The target is photosystem reaction center subunit H from a Halobacteriales archaeon.

Target sequence: MTDILAQNLIEKGVMRNDGKEMGTLENITVDLQTGKLESIVVRPKEDIVQSDFEGYDKNSEGNFLVPVGLVESVTDNIMVKDIKELMS

Starting nanobody, numbered sequentially along the chain: EVQLVESGGGLVRAGGSLRLSCAASLRVFTSPSVSMGWFRQDPGKEREFVAAILWAIGLASYPDSVKGRFTISKDNARNAVYLQMNNLKPEDTAVYYCAVLPPSYGRLSEKDYWGQGTQVTVSS

All structures and binding effects described here were computed, and would need experiments to confirm them.

## Mutant 1: A60F

A60F was predicted to reduce affinity. The binder's A60, in CDR2, had only grazed target I28, and with phenylalanine there the complex could not be modelled reliably. The ring may have been too bulky for the site, though there were no trustworthy contacts to check this against. The starting design remained the incumbent.

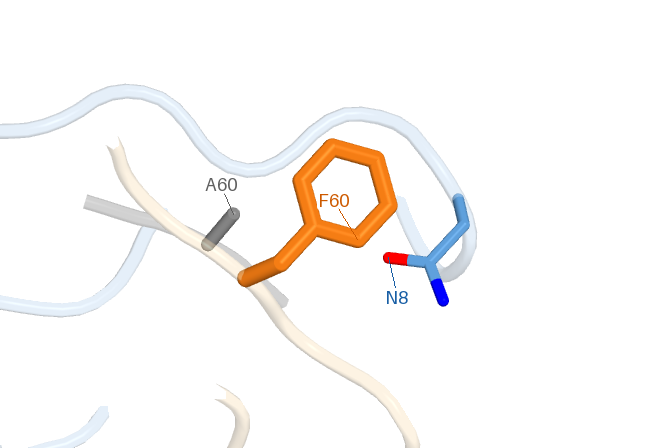
A60F near target N8, with the old side chain in gray, the new one in orange and target residues in blue. Here and below, any dashes link polar atoms that lie close in one sampled model; some don't hold up in repeat predictions, and the text doesn't count them.

## Mutant 2: Y105D

Introduced into CDR3, Y105D was a neutral change for predicted binding. The tyrosine had rested against target P67 and L86, while the aspartate reached only L86. Since an aromatic ring could be traded for a small acid at no apparent cost, it was probably contributing little. The mutation was not kept.

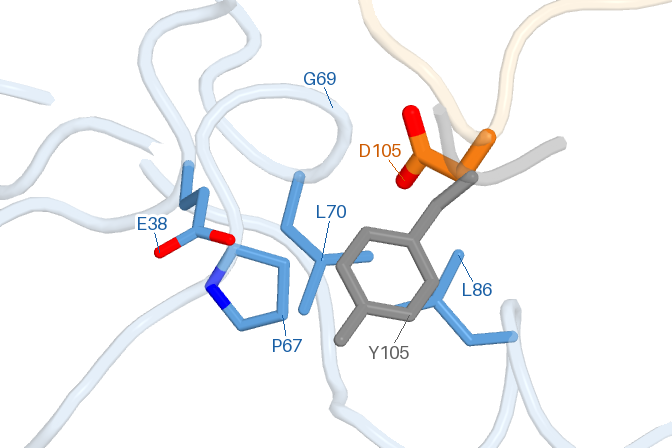
Y105D with target P67, G69 and L86.

## Mutant 3: I57N/L59Y

In silico, I57N/L59Y lowered affinity sharply and was discarded. Both positions lie in CDR2, where I57 had touched target V71 and I78, and L59 had lain against target L25, N27 and I28. The mutant gave no dependable complex. A polar amide and a large phenol could each be a poor match for this mostly aliphatic surface, but their effects could not be separated.

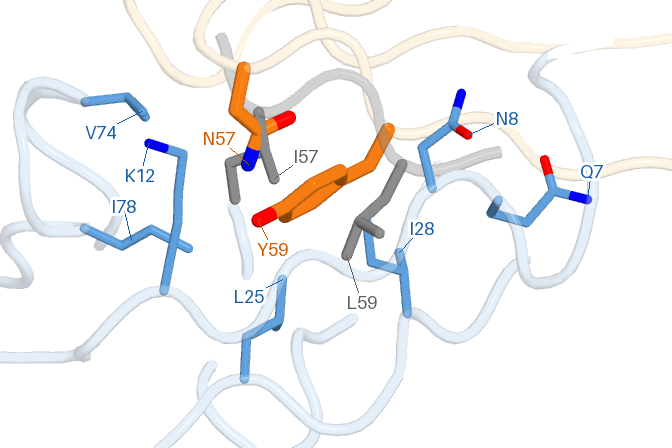
I57N/L59Y with target L25, I28, V74 and I78.

## Mutant 4: L101D

According to the model, L101D left binding about where it was. The CDR3 leucine had only brushed the target's T34–K36 loop, whereas the aspartate lay against K36 and formed a salt bridge with it. Binder Y105 also shifted from target P67 to G69. The ion pair may merely have repaid the cost of desolvating its charges, and the incumbent stayed.

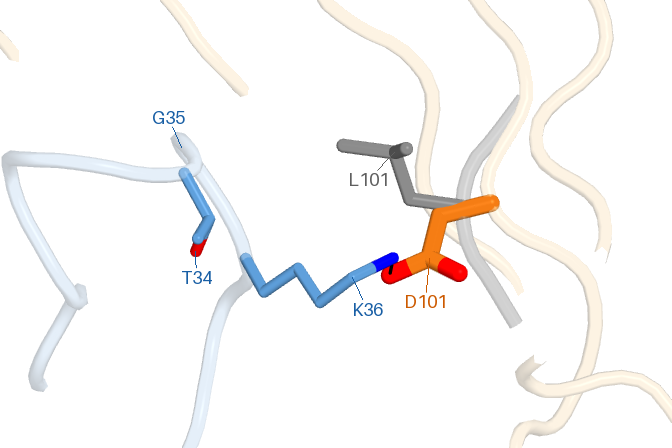
L101D with target T34, G35 and K36.

## Mutant 5: S35Y/Y105E

S35Y/Y105E came out as strongly affinity-reducing in the prediction and was dropped. S35, in CDR1, had sat against target L37, and Y105 against target P67 and L86; the mutant could not be placed with any certainty. Position 105 had already tolerated an acid, so suspicion fell on crowding by the new tyrosine at 35, although that mutation was not tested alone.

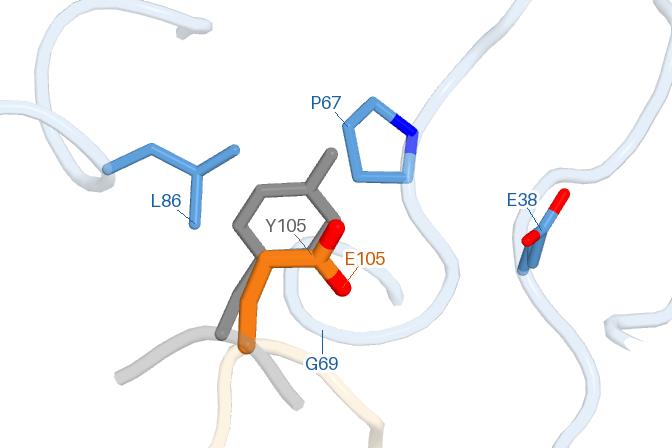
Y105E with target E38, P67, G69 and L86.

## Mutant 6: I57M

I57M was a setback for predicted binding and was not retained. The isoleucine's contacts with target V71 and I78 gave way to an uncertain binding mode. Methionine is also hydrophobic, so the loss suggested that this CDR2 position was sensitive to shape, perhaps preferring a compact, branched side chain to a long, flexible one.

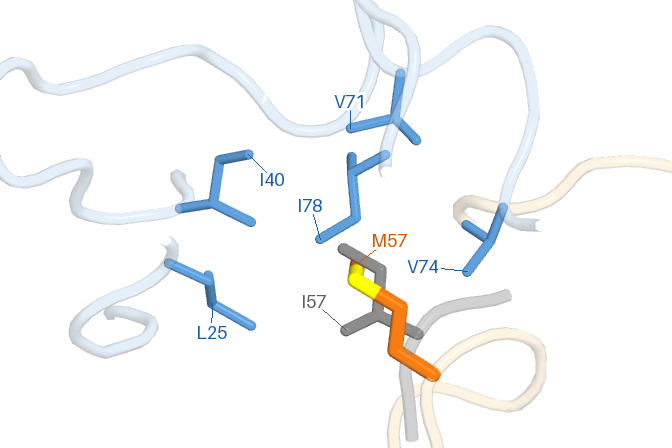
I57M with target I40, V71, V74 and I78.

## Mutant 7: P103W

The calculations indicated that P103W should raise affinity. The CDR3 proline had hardly reached target V68, but the tryptophan lay against both V68 and G69. Glycine leaves the backbone exposed, and a flat indole is well suited to covering such a spot.

That added burial presumably outweighed the losses elsewhere: binder S33 gave up its hydrogen bond to the target V68 backbone, binder L54 left target L37, and binder Y105 left target P67. This mutant became the incumbent.

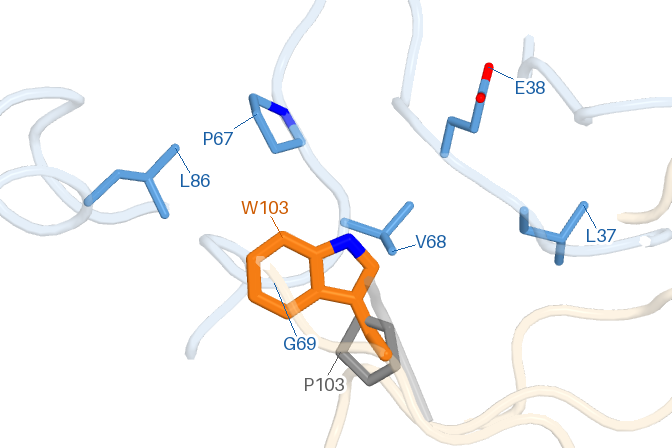
P103W with target P67, V68, G69 and L86.

## Mutant 8: L101V

In the structural model, L101V decreased binding. The leucine, which in the new incumbent leaned on target K36, was replaced by a valine that did the same, so the contacts did not explain the loss. Branching next to the backbone may have suited this part of CDR3 poorly. Leucine was retained.

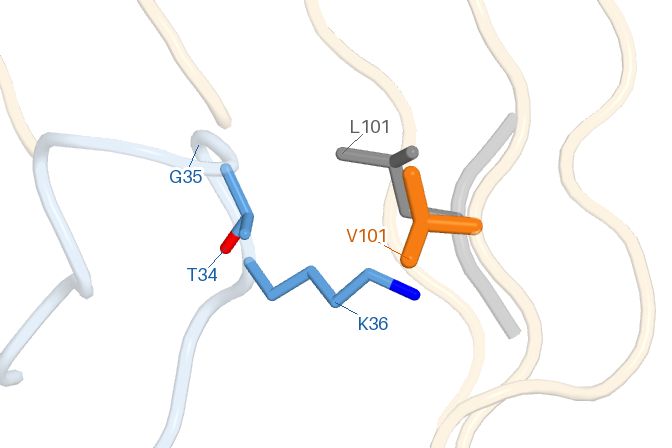
L101V with target T34, G35 and K36.

## Mutant 9: L54V

The prediction for L54V was a large loss of affinity. L54, in CDR2, had contacted target I28 and V68, and with valine no convincing complex emerged. Leucine's extra reach was probably needed to span these two hydrophobic residues, one on a strand and the other on a helix. The incumbent was unchanged.

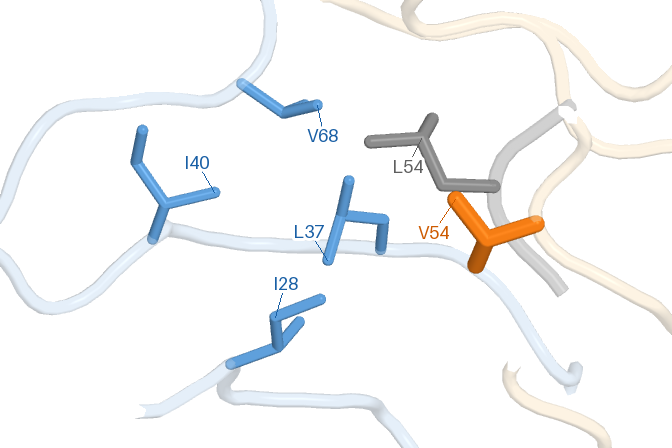
L54V with target I28, L37, I40 and V68.

## Mutant 10: S33A/D112P

Made together, S33A/D112P set predicted binding back and was rejected. S33, in CDR1, had only skimmed target V68 and G69, while D112, in CDR3, had formed a salt bridge with target K36. The mutant's placement was unreliable. Proline removes that charge and constrains the backbone, which made it a plausible cause, but the alanine could not be cleared.

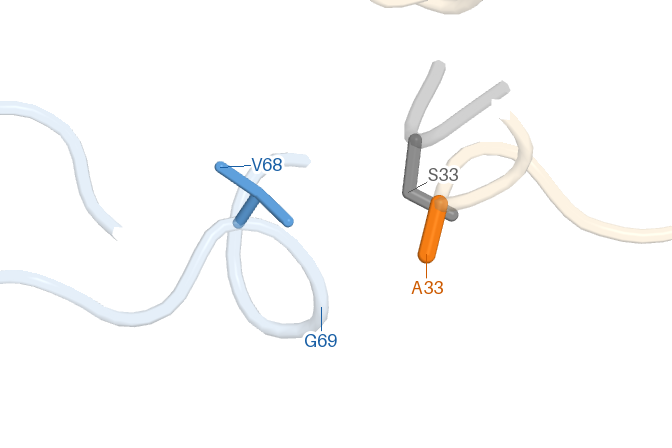
S33A with target V68 and G69.

## Mutant 11: L101R

In silico, L101R did not appreciably alter affinity and was not adopted. The arginine kept the leucine's contact with target K36 and added a hydrogen bond to the target T34 backbone, but it also brought two positive charges close together. Those effects may have cancelled. With both an acid and a base tolerated, and valine not, shape seemed to matter more than charge at 101.

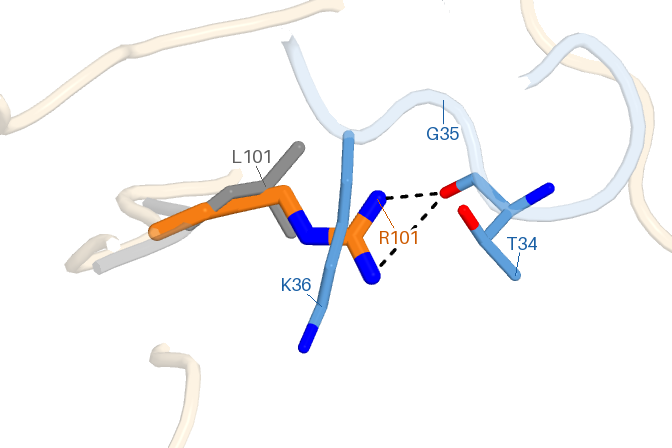
L101R with target T34, G35 and K36.

## Mutant 12: L59I

According to the model, L59I increased binding, and it joined P103W in the incumbent. Leucine and isoleucine both touched target L25, N27 and I28, so the contacts alone did not account for the gain. Isoleucine favors extended backbone conformations and may have fitted more snugly against this stretch of target strand.

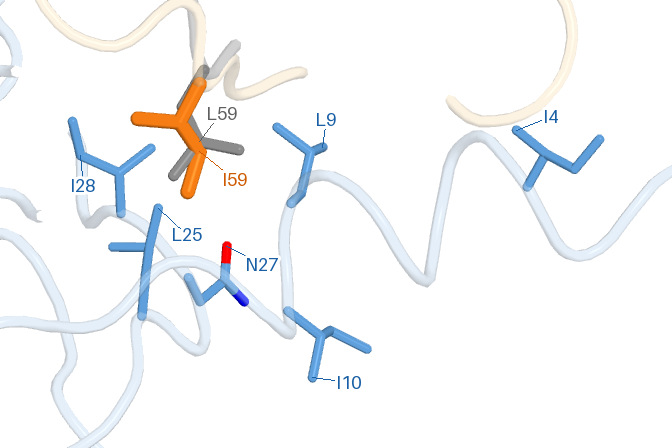
L59I with target L25, N27 and I28.

## Mutant 13: S33T

S33T was predicted to be affinity-neutral. The serine had been only loosely in touch with target V68, G69 and V71, and the threonine made firmer contact with V68 and G69. There appeared to be room for an extra methyl group but little reward for it, and serine stayed.

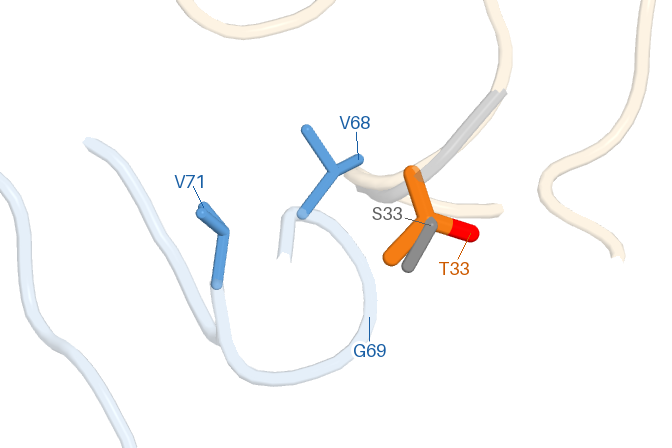
S33T with target V68, G69 and V71.

## Mutant 14: S104K/G106A

Introduced into CDR3, S104K/G106A improved predicted binding and was carried forward. Neither original residue had made steady contact with the target. The lysine lay against target D31 and E38, formed salt bridges with both, and made a backbone-to-backbone hydrogen bond with target L37. Elsewhere, binder L54 regained target L37, binder P102 met target K36, and binder Y105 lost target L86.

A positive charge between neighboring acids was an attractive explanation. However, A106, though it made no steady contact either, could have helped by stiffening the loop, so the gain belonged to the pair.

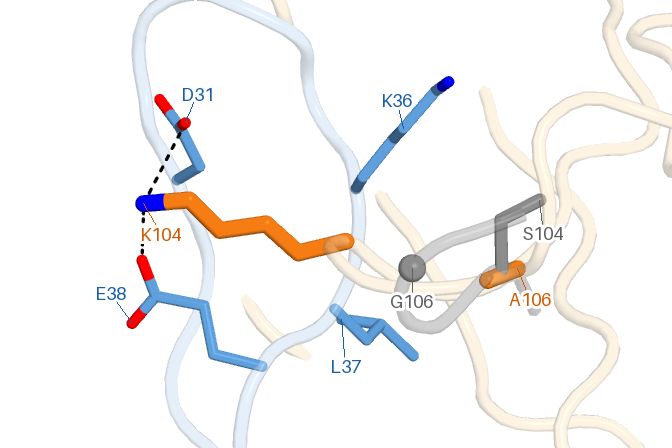
S104K/G106A with target D31, K36, L37 and E38, the old binder superimposed on the new pose.

## Mutant 15: S33T/W103A

The calculations indicated that S33T/W103A should lower affinity greatly. In the incumbent, W103 now covered target P67, V68, G69 and L86, of which alanine kept only V68. The threonine at 33 extended the serine's contact with target V68 to L37 and V71. Binder A56 and I57 picked up target V74, and binder P102 lost target K36.

S33T alone had been neutral in the previous incumbent, so removal of the indole was the likely cause. The scattered new contacts did not make up for it, and the mutant was dropped.

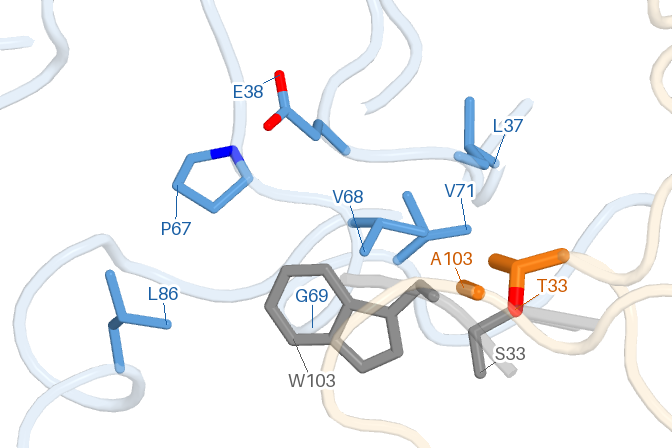
S33T/W103A with target L37, P67, V68, G69, V71 and L86.

## Mutant 16: I57V

In the structural model, I57V left binding essentially unaffected. The isoleucine's only steady partner by now was target I78, and valine preserved that contact. A compact, branched hydrophobe seemed to be enough, even one carbon smaller. With nothing gained, isoleucine stayed.

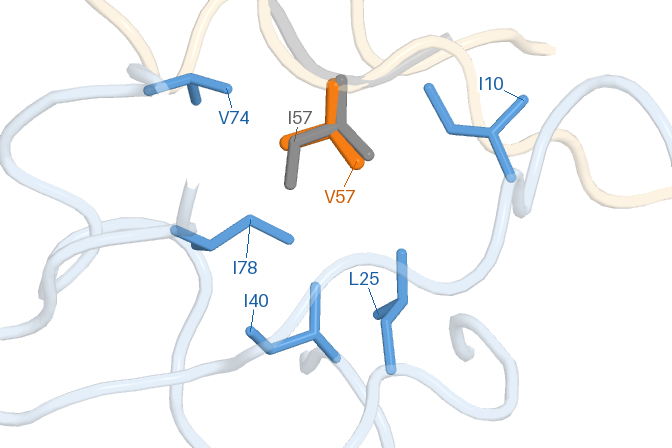
I57V with target I40, V74 and I78.

## Mutant 17: S61N

The prediction for S61N was no real change in affinity, and it was not kept. The asparagine maintained this CDR2 position's contact with target V30 and added a hydrogen bond to the target I28 backbone. That bond may simply have replaced one to water, for little net benefit.

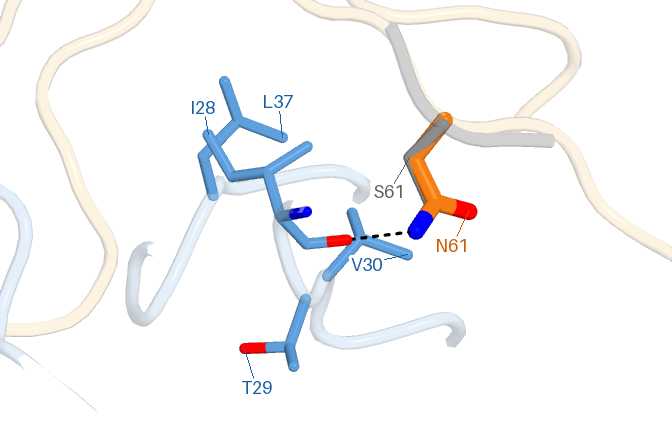
S61N with target I28, T29 and V30.

## Mutant 18: I57M

Tried on the current incumbent, I57M was again a setback for predicted binding. This time the contacts could be read: methionine reached target I40, V71 and V74 as well as the isoleucine's partner, I78. Wider contact did not mean a better fit, perhaps because the flexible chain was costly to order or crowded the site. The mutation was rejected.

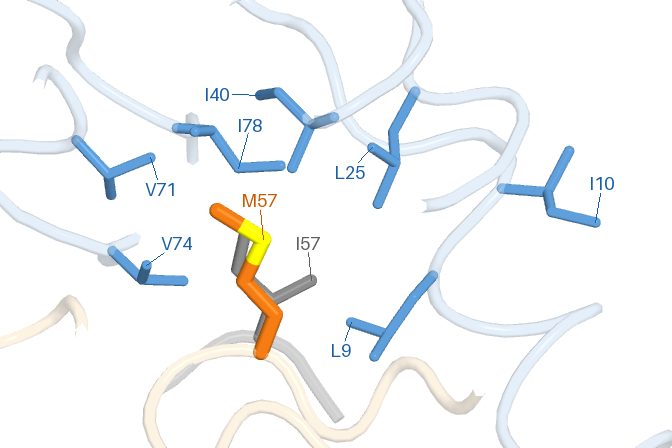
I57M with target I40, V71, V74 and I78.

## Mutant 19: D112W

In silico, D112W lowered affinity and was not adopted. The aspartate's salt bridge with target K36 was exchanged for contact with target G35 and a hydrogen bond to the target T34 backbone. Binder E110 gained a backbone hydrogen bond with target K36. Binder S33 traded its nonpolar contact with target V68 for a hydrogen bond to that residue's backbone, and binder S35 and L54 both lost target L37. The missing ion pair and the looser hold on L37 probably outweighed the new bonds.

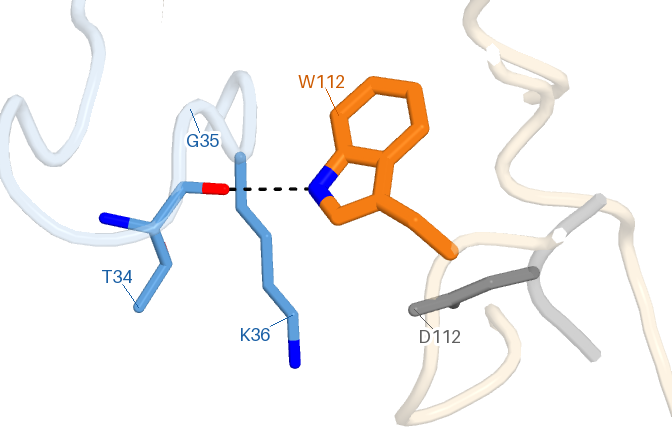
D112W with target T34, G35 and K36.

## The best design

The best design was mutant 14, carrying L59I/P103W/S104K/G106A. It was predicted to bind far better than the starting nanobody, and its interface was modelled with confidence.

Final sequence: EVQLVESGGGLVRAGGSLRLSCAASLRVFTSPSVSMGWFRQDPGKEREFVAAILWAIGIASYPDSVKGRFTISKDNARNAVYLQMNNLKPEDTAVYYCAVLPWKYARLSEKDYWGQGTQVTVSS

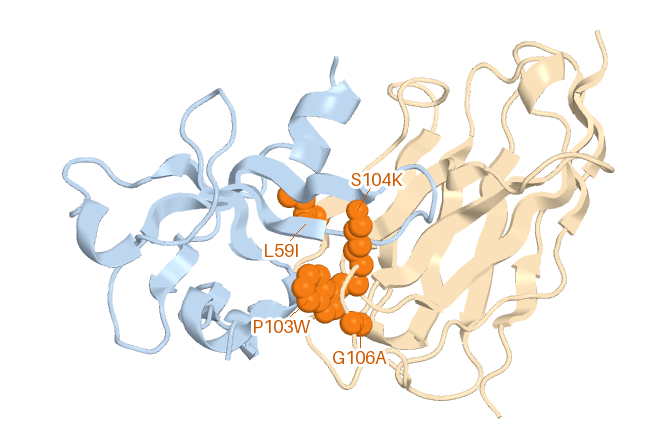
The final complex, with the target in pale blue, the binder in pale orange and the side chains that differ from the start as orange spheres.

## What this target wants

The predictions favored well-shaped hydrophobic side chains across most of the interface. In CDR2, that meant leucine at 54 against target I28, L37 and V68, isoleucine or valine at 57 against target I78, and isoleucine at 59 along target L25, N27 and I28. In CDR3, it meant a large aromatic at 103, where tryptophan covered target P67–G69 and L86. Binder P32 against target V71 and E72, and framework F39 and F49 against the target's V30–G35 region, also contributed contacts but were never varied.

Charge was favored at particular sites: lysine at 104, introduced with alanine at 106, facing target D31 and E38, and aspartate at 112 facing target K36. Extra polar bonds from binder positions 61 and 101 brought no predicted gain, and positions 33 and 105 tolerated threonine and aspartate, respectively.

The predictions argued against shrinking binder residues 54 or 103, and against methionine at 57, phenylalanine at 60, valine at 101 and tryptophan at 112. I57N/L59Y, S35Y/Y105E and S33A/D112P were disfavored as pairs. Throughout, the modelled fit of a side chain was a better guide than how much of the target it touched.